Scientist: Which surface of the target does the binder cover?

Colleague: The target is a phage gp6-like head-tail connector protein. The binder, a nanobody, covers a patch of helices and neighboring loops, mainly with CDR2 and CDR3. All structures and outcomes here come from computer prediction, with nothing measured in an experiment.

Scientist: Here are the sequences, numbered straight along each chain without an antibody numbering scheme.

Target: MTMIDFETLIPKLRTRIDDLDTADFEYNDGELTDHLQNSLDKYNMQLPLDKPSDGQLIIVETMIAIVTALKMWADGESYSYKNDAVQMTRGLMSKHYLDTLKQLRIERNDILEGNGGVY

Starting nanobody: QVQLQESGGGLVQAGGSLRLSCAASGRTSSIVAIGWFRQAPGKEREFVATVNLRLKVKVYADFVKGRFTLSRDNAKNMVYLQMNSLKPEDTAVYYCGASTNEKASPFDTDYYYWGQGTQVTVSS

Predicted starting complex, target first:
């Protein structure tokens, strides 16, 4: 019997975010809690969680939400940055986020199909 | 309609730390993104770190590598940049910038309001 709460989820989420090959993310515990709560709400889940696969799912969903928001923001309007160097940086960041999302979505699907990865 | 005032710059030795502060005033409820840019002599202003207040995500430039941390104090309308492990190449004028354009990317400064800047000098 494993109790999964914010005290267990936050360190695991922080480790997973640090392992993404993106710029370092410096989020405090409150910010991570907010993102985790959004994912819990999406799945109509309440803490504590009993199943390791539910904890894994919430972490991956939260990573998907964060990287989705980053991609949406990177893809926003860019009138003042119409020089080639700025647009190249923006394009590289957007592609990196998209590639990350593809990997995360595969992991989420594996968890939902019962093929889940390591928690 | 949004006014920004930076503080906290100065001279520091390589490896040292500084904390920059940005006080926002005026129509602060219209701000959707706020963060820091920097400009070294003879170079273009470059992105450092920004937070999107609606999407609740932060983006940092690659050169930060976990050395800088962007934070906010909502009650005081303050934004901070904690800069650790400073290097001589971090020497620049640091500007606080805020955007009211919900659709603009973090790199689009067309709608950014700017402070006057604060000088950071890192000696070797």
């Amino acid at each position: 019997m494993t109790m999964i709460d914010f005290e267990t989820l936050i360190p695991k989420l922080r480790t997973r975010i640090d392992d993404l090959d993106t710029a370092d993310f410096e989020y405090n515990d409150g910010e991570l809690t907010d993102h985790l709560q959004n994912s819990l709400d999406k799945y109509n889940m309440q803490l504590p969680l009993d199943k390791p696969s539910d904890g894994q799912l919430i972490i991956v969903e939260t990573m998907i939400a964060i990287v989705t928001a980053l991609k949406m923001w990177a893809d926003g309007e860019s009138y003042s940055y119409k020089n080639d160097a700025v647009q190249m940086t923006r394009g590289l960041m957007s592609k990196h986020y998209l590639d990350t999302l593809k990997q995360l979505r595969i992991e989420r699907n594996d968890i939902l199909e019962g093929n889940g990865g390591v928690y | 309609q949004v006014q920004l005032q930076e503080s906290g710059g100065g001279l520091v030795q390589a490896g040292g730390s500084l904390r920059l502060s940005c006080a926002a005033s005026g129509r602060t409820s219209s701000i959707v993104a706020i963060g820091w840019f920097r400009q070294a002599p003879g170079k273009e202003r470059e992105f450092v770190a920004t937070v999107n207040l609606r999407l609740k995500v932060k983006v940092y430039a690659d050169f930060v590598k976990g050395r800088f941390t962007l934070s906010r104090d909502n009650a005081k309308n303050m934004v901070y940049l904690q800069m650790n492990s400073l290097k001589p190449e971090d020497t620049a004028v640091y500007y606080c910038g805020a955007s009211t354009n919900e659709k603009a990317s973090p790199f689009d400064t067309d709608y950014y309001y700017w402070g006057q800047g604060t000088q950071v000098t890192v000696s070797s």

Each trial is compared with the template, the best design up to that point. What does histidine in place of Ser105, in CDR3, do?

Colleague: It gives a poorer predicted binder. Ser105 only grazes the target around Trp73, Ala74 and Gly76, and with histidine the model cannot place the nanobody reliably. The ring may be too large for that space.

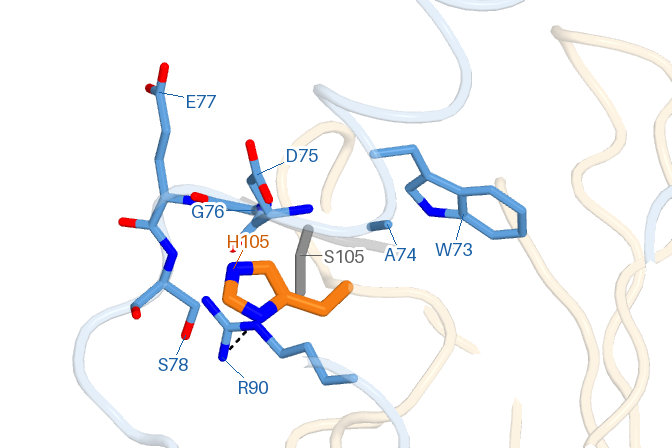
Histidine in place of Ser105 near target Trp73 to Ser78 and Arg90, with the old side chain gray, the new one orange and the target blue. These views use one predicted model apiece and draw its polar contacts as dashes; the discussion ignores those that don't recur across predictions.

Scientist: And isoleucine in place of Asn52, in CDR2?

Colleague: That is a much poorer predicted binder. Asn52 rests against the target's Trp73, and the variant has no dependable binding position. A greasy side chain might seem to suit tryptophan, but shape or polarity probably matters more here.

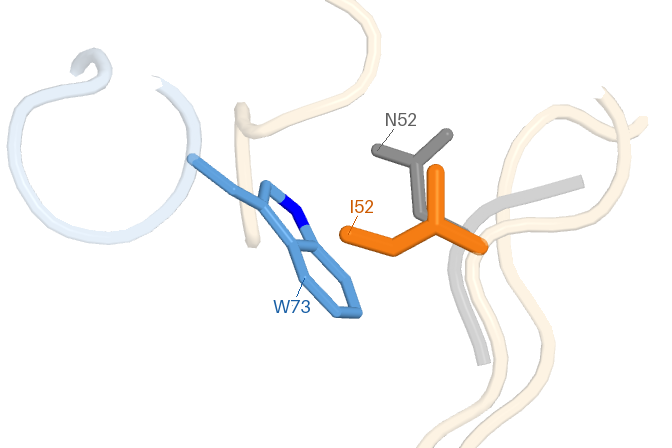
Isoleucine in place of Asn52, overlaid on the template's pose beside target Trp73.

Scientist: What about aspartate in place of Thr50, in CDR2, with asparagine in place of Asp108, in CDR3?

Colleague: The pair makes a far poorer predicted binder, with no trustworthy pose. In the template, Thr50 touches the target's Trp73, while Asp108 hydrogen-bonds to its Ser80 and the backbone of Tyr79. Burying a charge beside the ring could be costly, as could weakening those bonds, and this trial cannot separate the two.

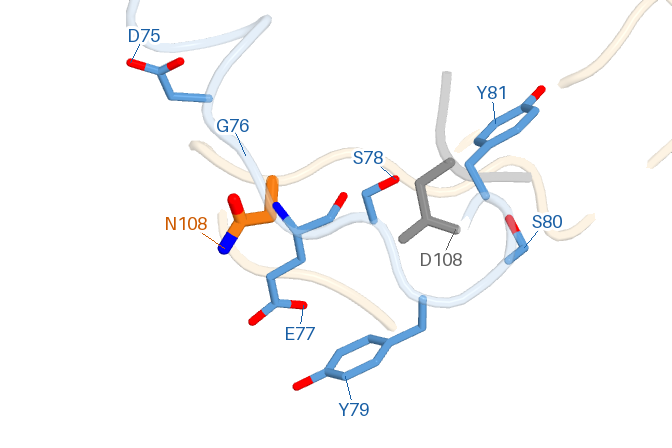
Asparagine in place of Asp108, overlaid on the template's pose beside target Asp75 to Tyr81.

Scientist: How does asparagine in place of Asp110, in CDR3, fare?

Colleague: It yields a better predicted binder and becomes the template. Asp110 lies against the target's Ser80, whereas asparagine holds no consistent contact. Elsewhere, framework Glu44 gains hydrogen bonds to the backbone of target Asp84 and Ala85, though this brings like charges close, and the binder's Lys103 loses a backbone bond. The local contacts don't explain the gain, but shedding a negative charge near the binder's Asp108 may help.

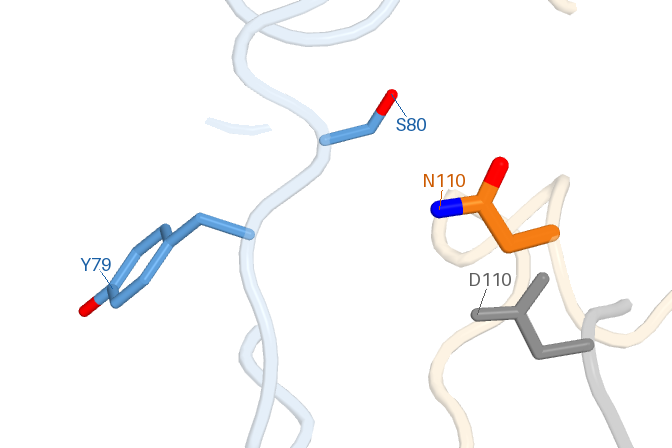
Asparagine in place of Asp110, with target Tyr79 and Ser80.

Scientist: Suppose CDR3 takes leucine in place of Pro106 and glycine in place of Asp108.

Colleague: Then we have a much poorer predicted binder, which the model cannot dock with confidence. In the template, Pro106 sits on target Trp73 and Ala74, and Asp108 hydrogen-bonds to Ser78. Both substitutions could loosen the loop, so neither takes the blame alone.

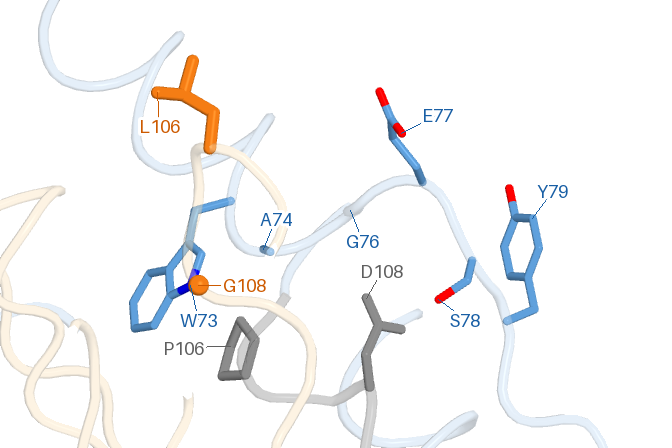
Leucine in place of Pro106 and glycine in place of Asp108, overlaid on the template's pose near target Trp73, Ala74 and Ser78.

Scientist: And threonine in place of Pro106, by itself?

Colleague: Also a far poorer predicted binder, with no reliable pose, so losing proline is enough. Its ring probably does two jobs, fixing the bend of CDR3 and offering a compact nonpolar face to the target's Trp73 and Ala74.

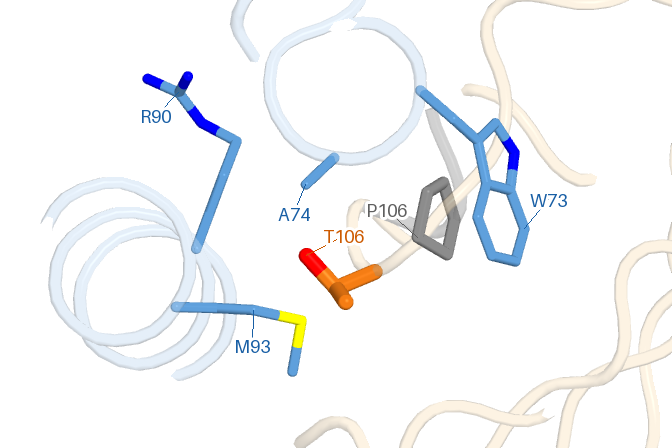
Threonine in place of Pro106, overlaid on the template's pose near target Trp73, Ala74, Arg90 and Met93.

Scientist: What comes of tyrosine in place of Asp108?

Colleague: A poorer predicted binder. Aspartate's hydrogen bond to target Ser78 gives way to one with Asn83 and packing against Val86, while the binder's Glu44 loses its backbone bonds to the target. The new contacts apparently don't compensate, which suggests that a short polar group suits this loop better.

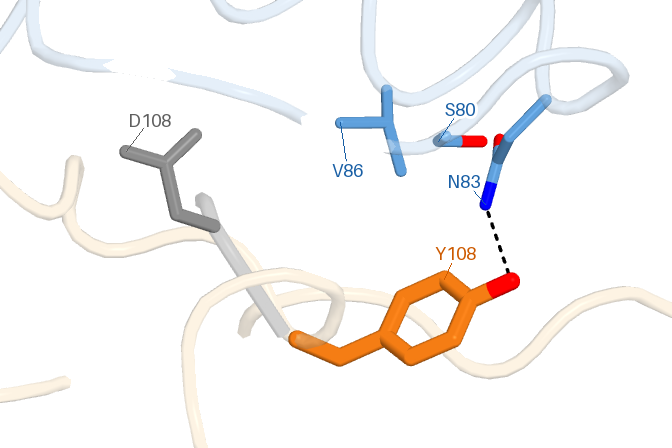
Tyrosine in place of Asp108, with the old binder overlaid on the new pose near target Ser80, Asn83 and Val86.

Scientist: How about threonine in place of Ser105 and tyrosine in place of Phe107, both in CDR3?

Colleague: Together they make a better predicted binder, and both enter the template. Tyrosine keeps phenylalanine's packing on target Ala74, Val86, Thr89, Arg90 and Met93, and adds hydrogen bonds to Arg90 and the Ala74 backbone. Threonine gives up serine's bond to that backbone and leans on Gly76. The binder's Lys103 and Asp108 also gain bonds to the backbone of the target loop. Tyrosine's hydroxyl is an appealing explanation, but neither substitution is tested alone.

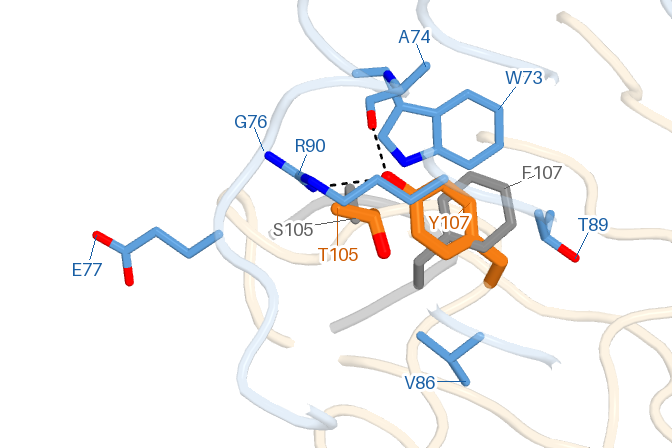
Threonine in place of Ser105 and tyrosine in place of Phe107, with target Ala74, Gly76, Val86, Thr89 and Arg90.

Scientist: What happens with serine in place of Lys56, in CDR2, and valine in place of Pro106?

Colleague: The result is a much poorer predicted binder, with no convincing placement. In the template, Lys56 forms a salt bridge with target Glu31 and a backbone bond with Glu26, while Pro106 touches Trp73, Ala74 and Met93. Serine cannot make that salt bridge, but losing proline could account for the whole drop.

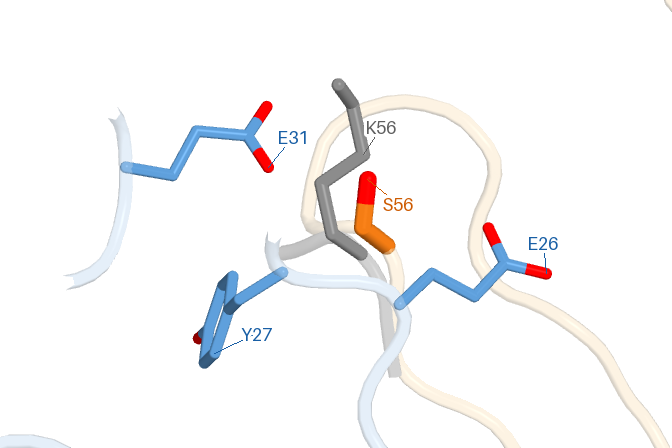
Serine in place of Lys56, overlaid on the template's pose near target Glu26, Tyr27 and Glu31.

Scientist: And valine in place of Thr50?

Colleague: It is about as good a predicted binder, so the template stays. The similarly shaped valine still touches target Trp73, suggesting that the hydroxyl is dispensable. The nanobody shifts, gaining contacts with target Asp34, His35 and Ile66 while losing others with Tyr27, Asn83 and Thr89.

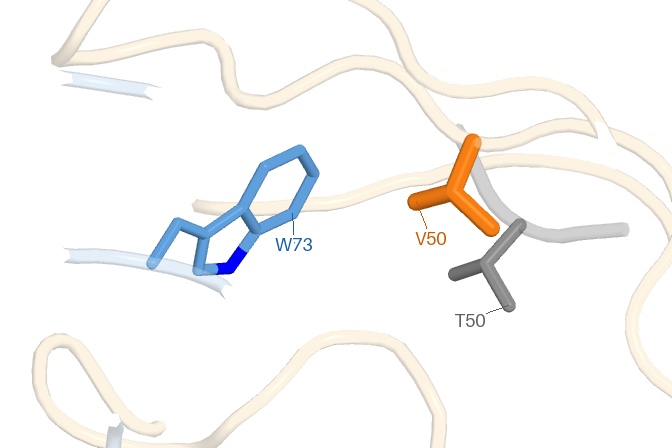
Valine in place of Thr50, beside target Trp73.

Scientist: What does glycine in place of Val57, in CDR2, give?

Colleague: A far poorer predicted binder. Valine nestles against target Phe25, Leu70 and Trp73, whereas glycine only skims the surface. The nanobody moves, and CDR3 loses its backbone bond to target Glu77 and the contact between Tyr107 and target Met93. Having no side chain may leave CDR2 too flexible or poorly seated.

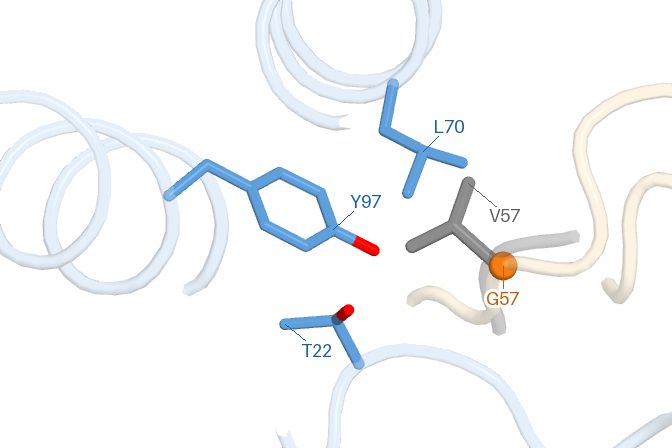
Glycine in place of Val57, with the old binder overlaid on the new pose near target Thr22, Leu70 and Tyr97.

Scientist: And tryptophan in place of Val59, also in CDR2?

Colleague: This makes a much poorer predicted binder, whose position is uncertain. Val59 fits among target Ala23, Trp73 and Met93, where a double ring probably has no room.

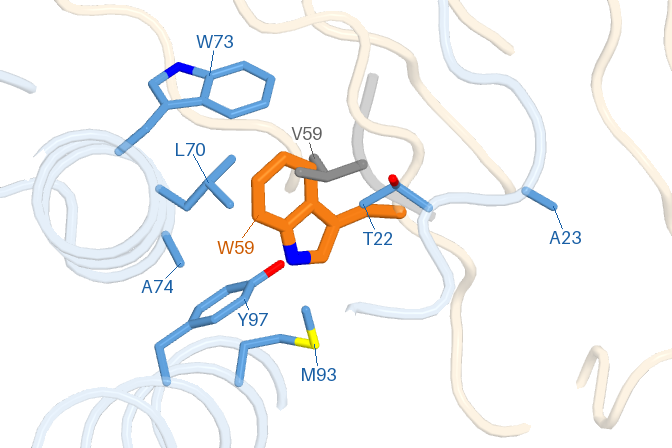
Tryptophan in place of Val59, with target Ala23, Leu70, Trp73, Met93 and Tyr97.

Scientist: What about glycine in place of Ala33, in CDR1, with alanine in place of Asn110?

Colleague: They produce a far poorer predicted binder. In this template Ala33 brushes target Trp73, and Asn110 now hydrogen-bonds to Ser80 and the Tyr79 backbone. Neither replacement keeps a stable contact, the pose changes, and the binder's Lys103 and Ala104 lose their backbone bonds to the target. The missing asparagine bonds, a looser CDR1 or both could be responsible.

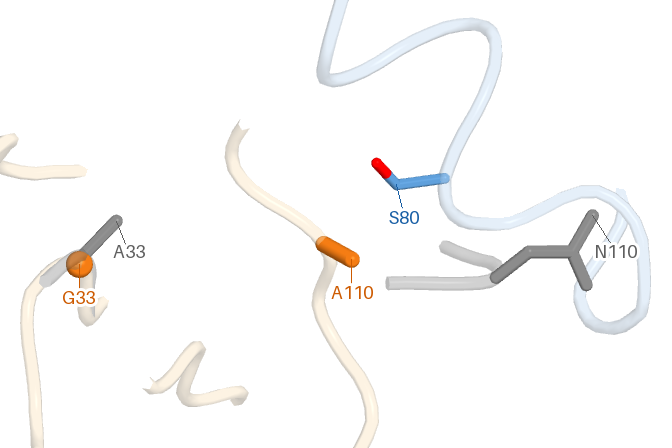
Glycine in place of Ala33 and alanine in place of Asn110, with the old binder overlaid on the new pose near target Ser80.

Scientist: How does alanine in place of Val57 turn out?

Colleague: It is a better predicted binder and becomes the template. Alanine keeps the contact with target Phe25 but gives up Leu70 and Trp73, so extra packing is not the explanation. Given the glycine result, a methyl group may be enough to steady CDR2, while valine may crowd the site.

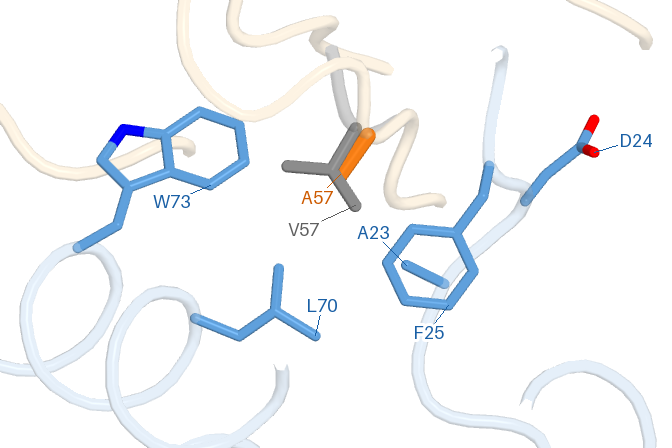
Alanine in place of Val57, with target Ala23, Asp24, Phe25, Leu70 and Trp73.

Scientist: And lysine in place of Pro106?

Colleague: A much poorer predicted binder results, with no dependable pose. Proline lies against target Trp73 and Met93, and a long, charged chain probably supplies neither its nonpolar fit nor its stiffness.

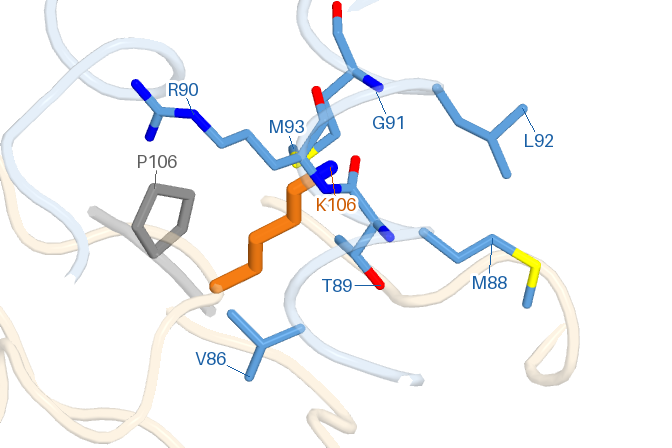
Lysine in place of Pro106, overlaid on the template's pose near target Val86 and Met88 to Met93.

Scientist: What does arginine in place of Tyr111, in CDR3, do?

Colleague: It is neither a better nor a poorer predicted binder, and the template is kept. Tyrosine touches target Glu77 and Tyr79, while arginine touches only Tyr79 and forms no salt bridge with Glu77. A long side chain resting on Tyr79 seems sufficient.

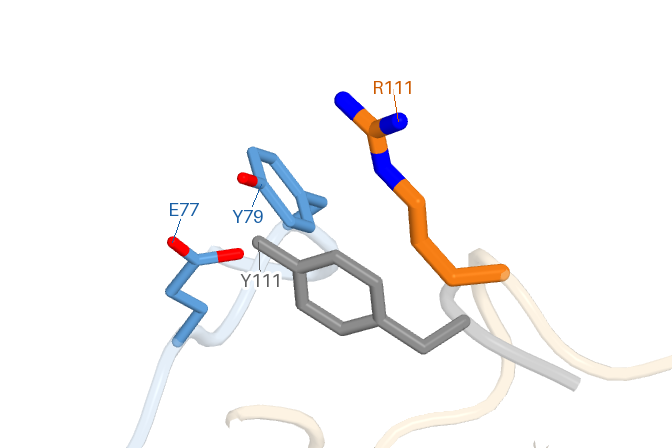
Arginine in place of Tyr111, with target Glu77 and Tyr79.

Scientist: And tyrosine in place of Lys103, in CDR3, with phenylalanine in place of Tyr107?

Colleague: That combination is a far poorer predicted binder. Position 103 still touches target Glu77 but loses its backbone bond there. Phenylalanine keeps most of tyrosine's packing but loses target Val86 and the hydrogen bonds to Ala74 and Arg90. The binder's Phe47, Pro106 and Asp108 each lose a contact too. This fits a role for the Tyr107 hydroxyl, though the change at 103 may matter as much.

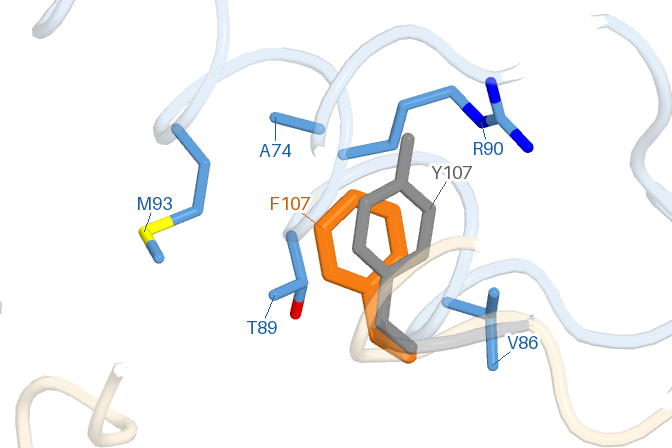
Phenylalanine in place of Tyr107, with target Ala74, Val86, Thr89, Arg90 and Met93.

Scientist: Which design comes out best overall?

Colleague: The one with alanine in place of Val57, threonine in place of Ser105, tyrosine in place of Phe107 and asparagine in place of Asp110. It is a far better predicted binder than the start, and its interface is modelled with confidence.

Final nanobody: QVQLQESGGGLVQAGGSLRLSCAASGRTSSIVAIGWFRQAPGKEREFVATVNLRLKAKVYADFVKGRFTLSRDNAKNMVYLQMNSLKPEDTAVYYCGASTNEKATPYDTNYYYWGQGTQVTVSS

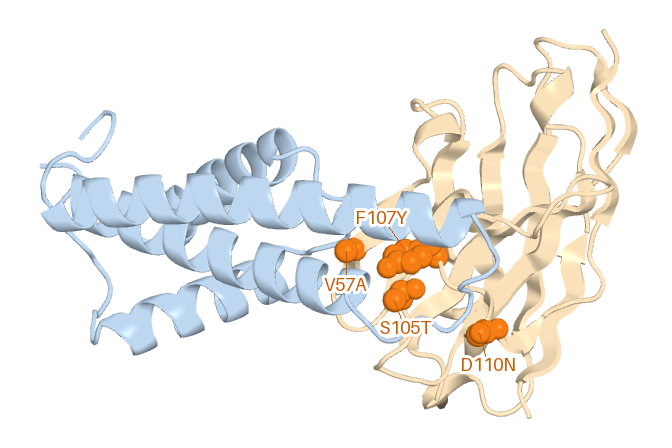
The whole final complex, with the target pale blue, the binder pale orange and the side chains that differ from the start as orange spheres.

Scientist: So what does this target want from a binder?

Colleague: The predictions favor compact side chains around the target's Trp73: proline at binder position 106, asparagine at 52, valine at 59, and threonine or valine at 50. Alanine suits 57, against the target's Phe25. Nearby, the binder's Lys56 and Lys58 pair with target Glu31 and Asp24, although neither is tested alone.

In CDR3, they favor tyrosine at 107, between the target's Ala74 and Arg90, together with threonine at 105. Along the target loop from Glu77 to Ser80, the best design makes hydrogen bonds through the Lys103 backbone, Asp108 and a neutral Asn110, while 111 accepts tyrosine or arginine.

The predictions argue against replacing Pro106, putting isoleucine at 52, stripping 57 down to glycine, or adding bulky rings at 59, 105 or 108.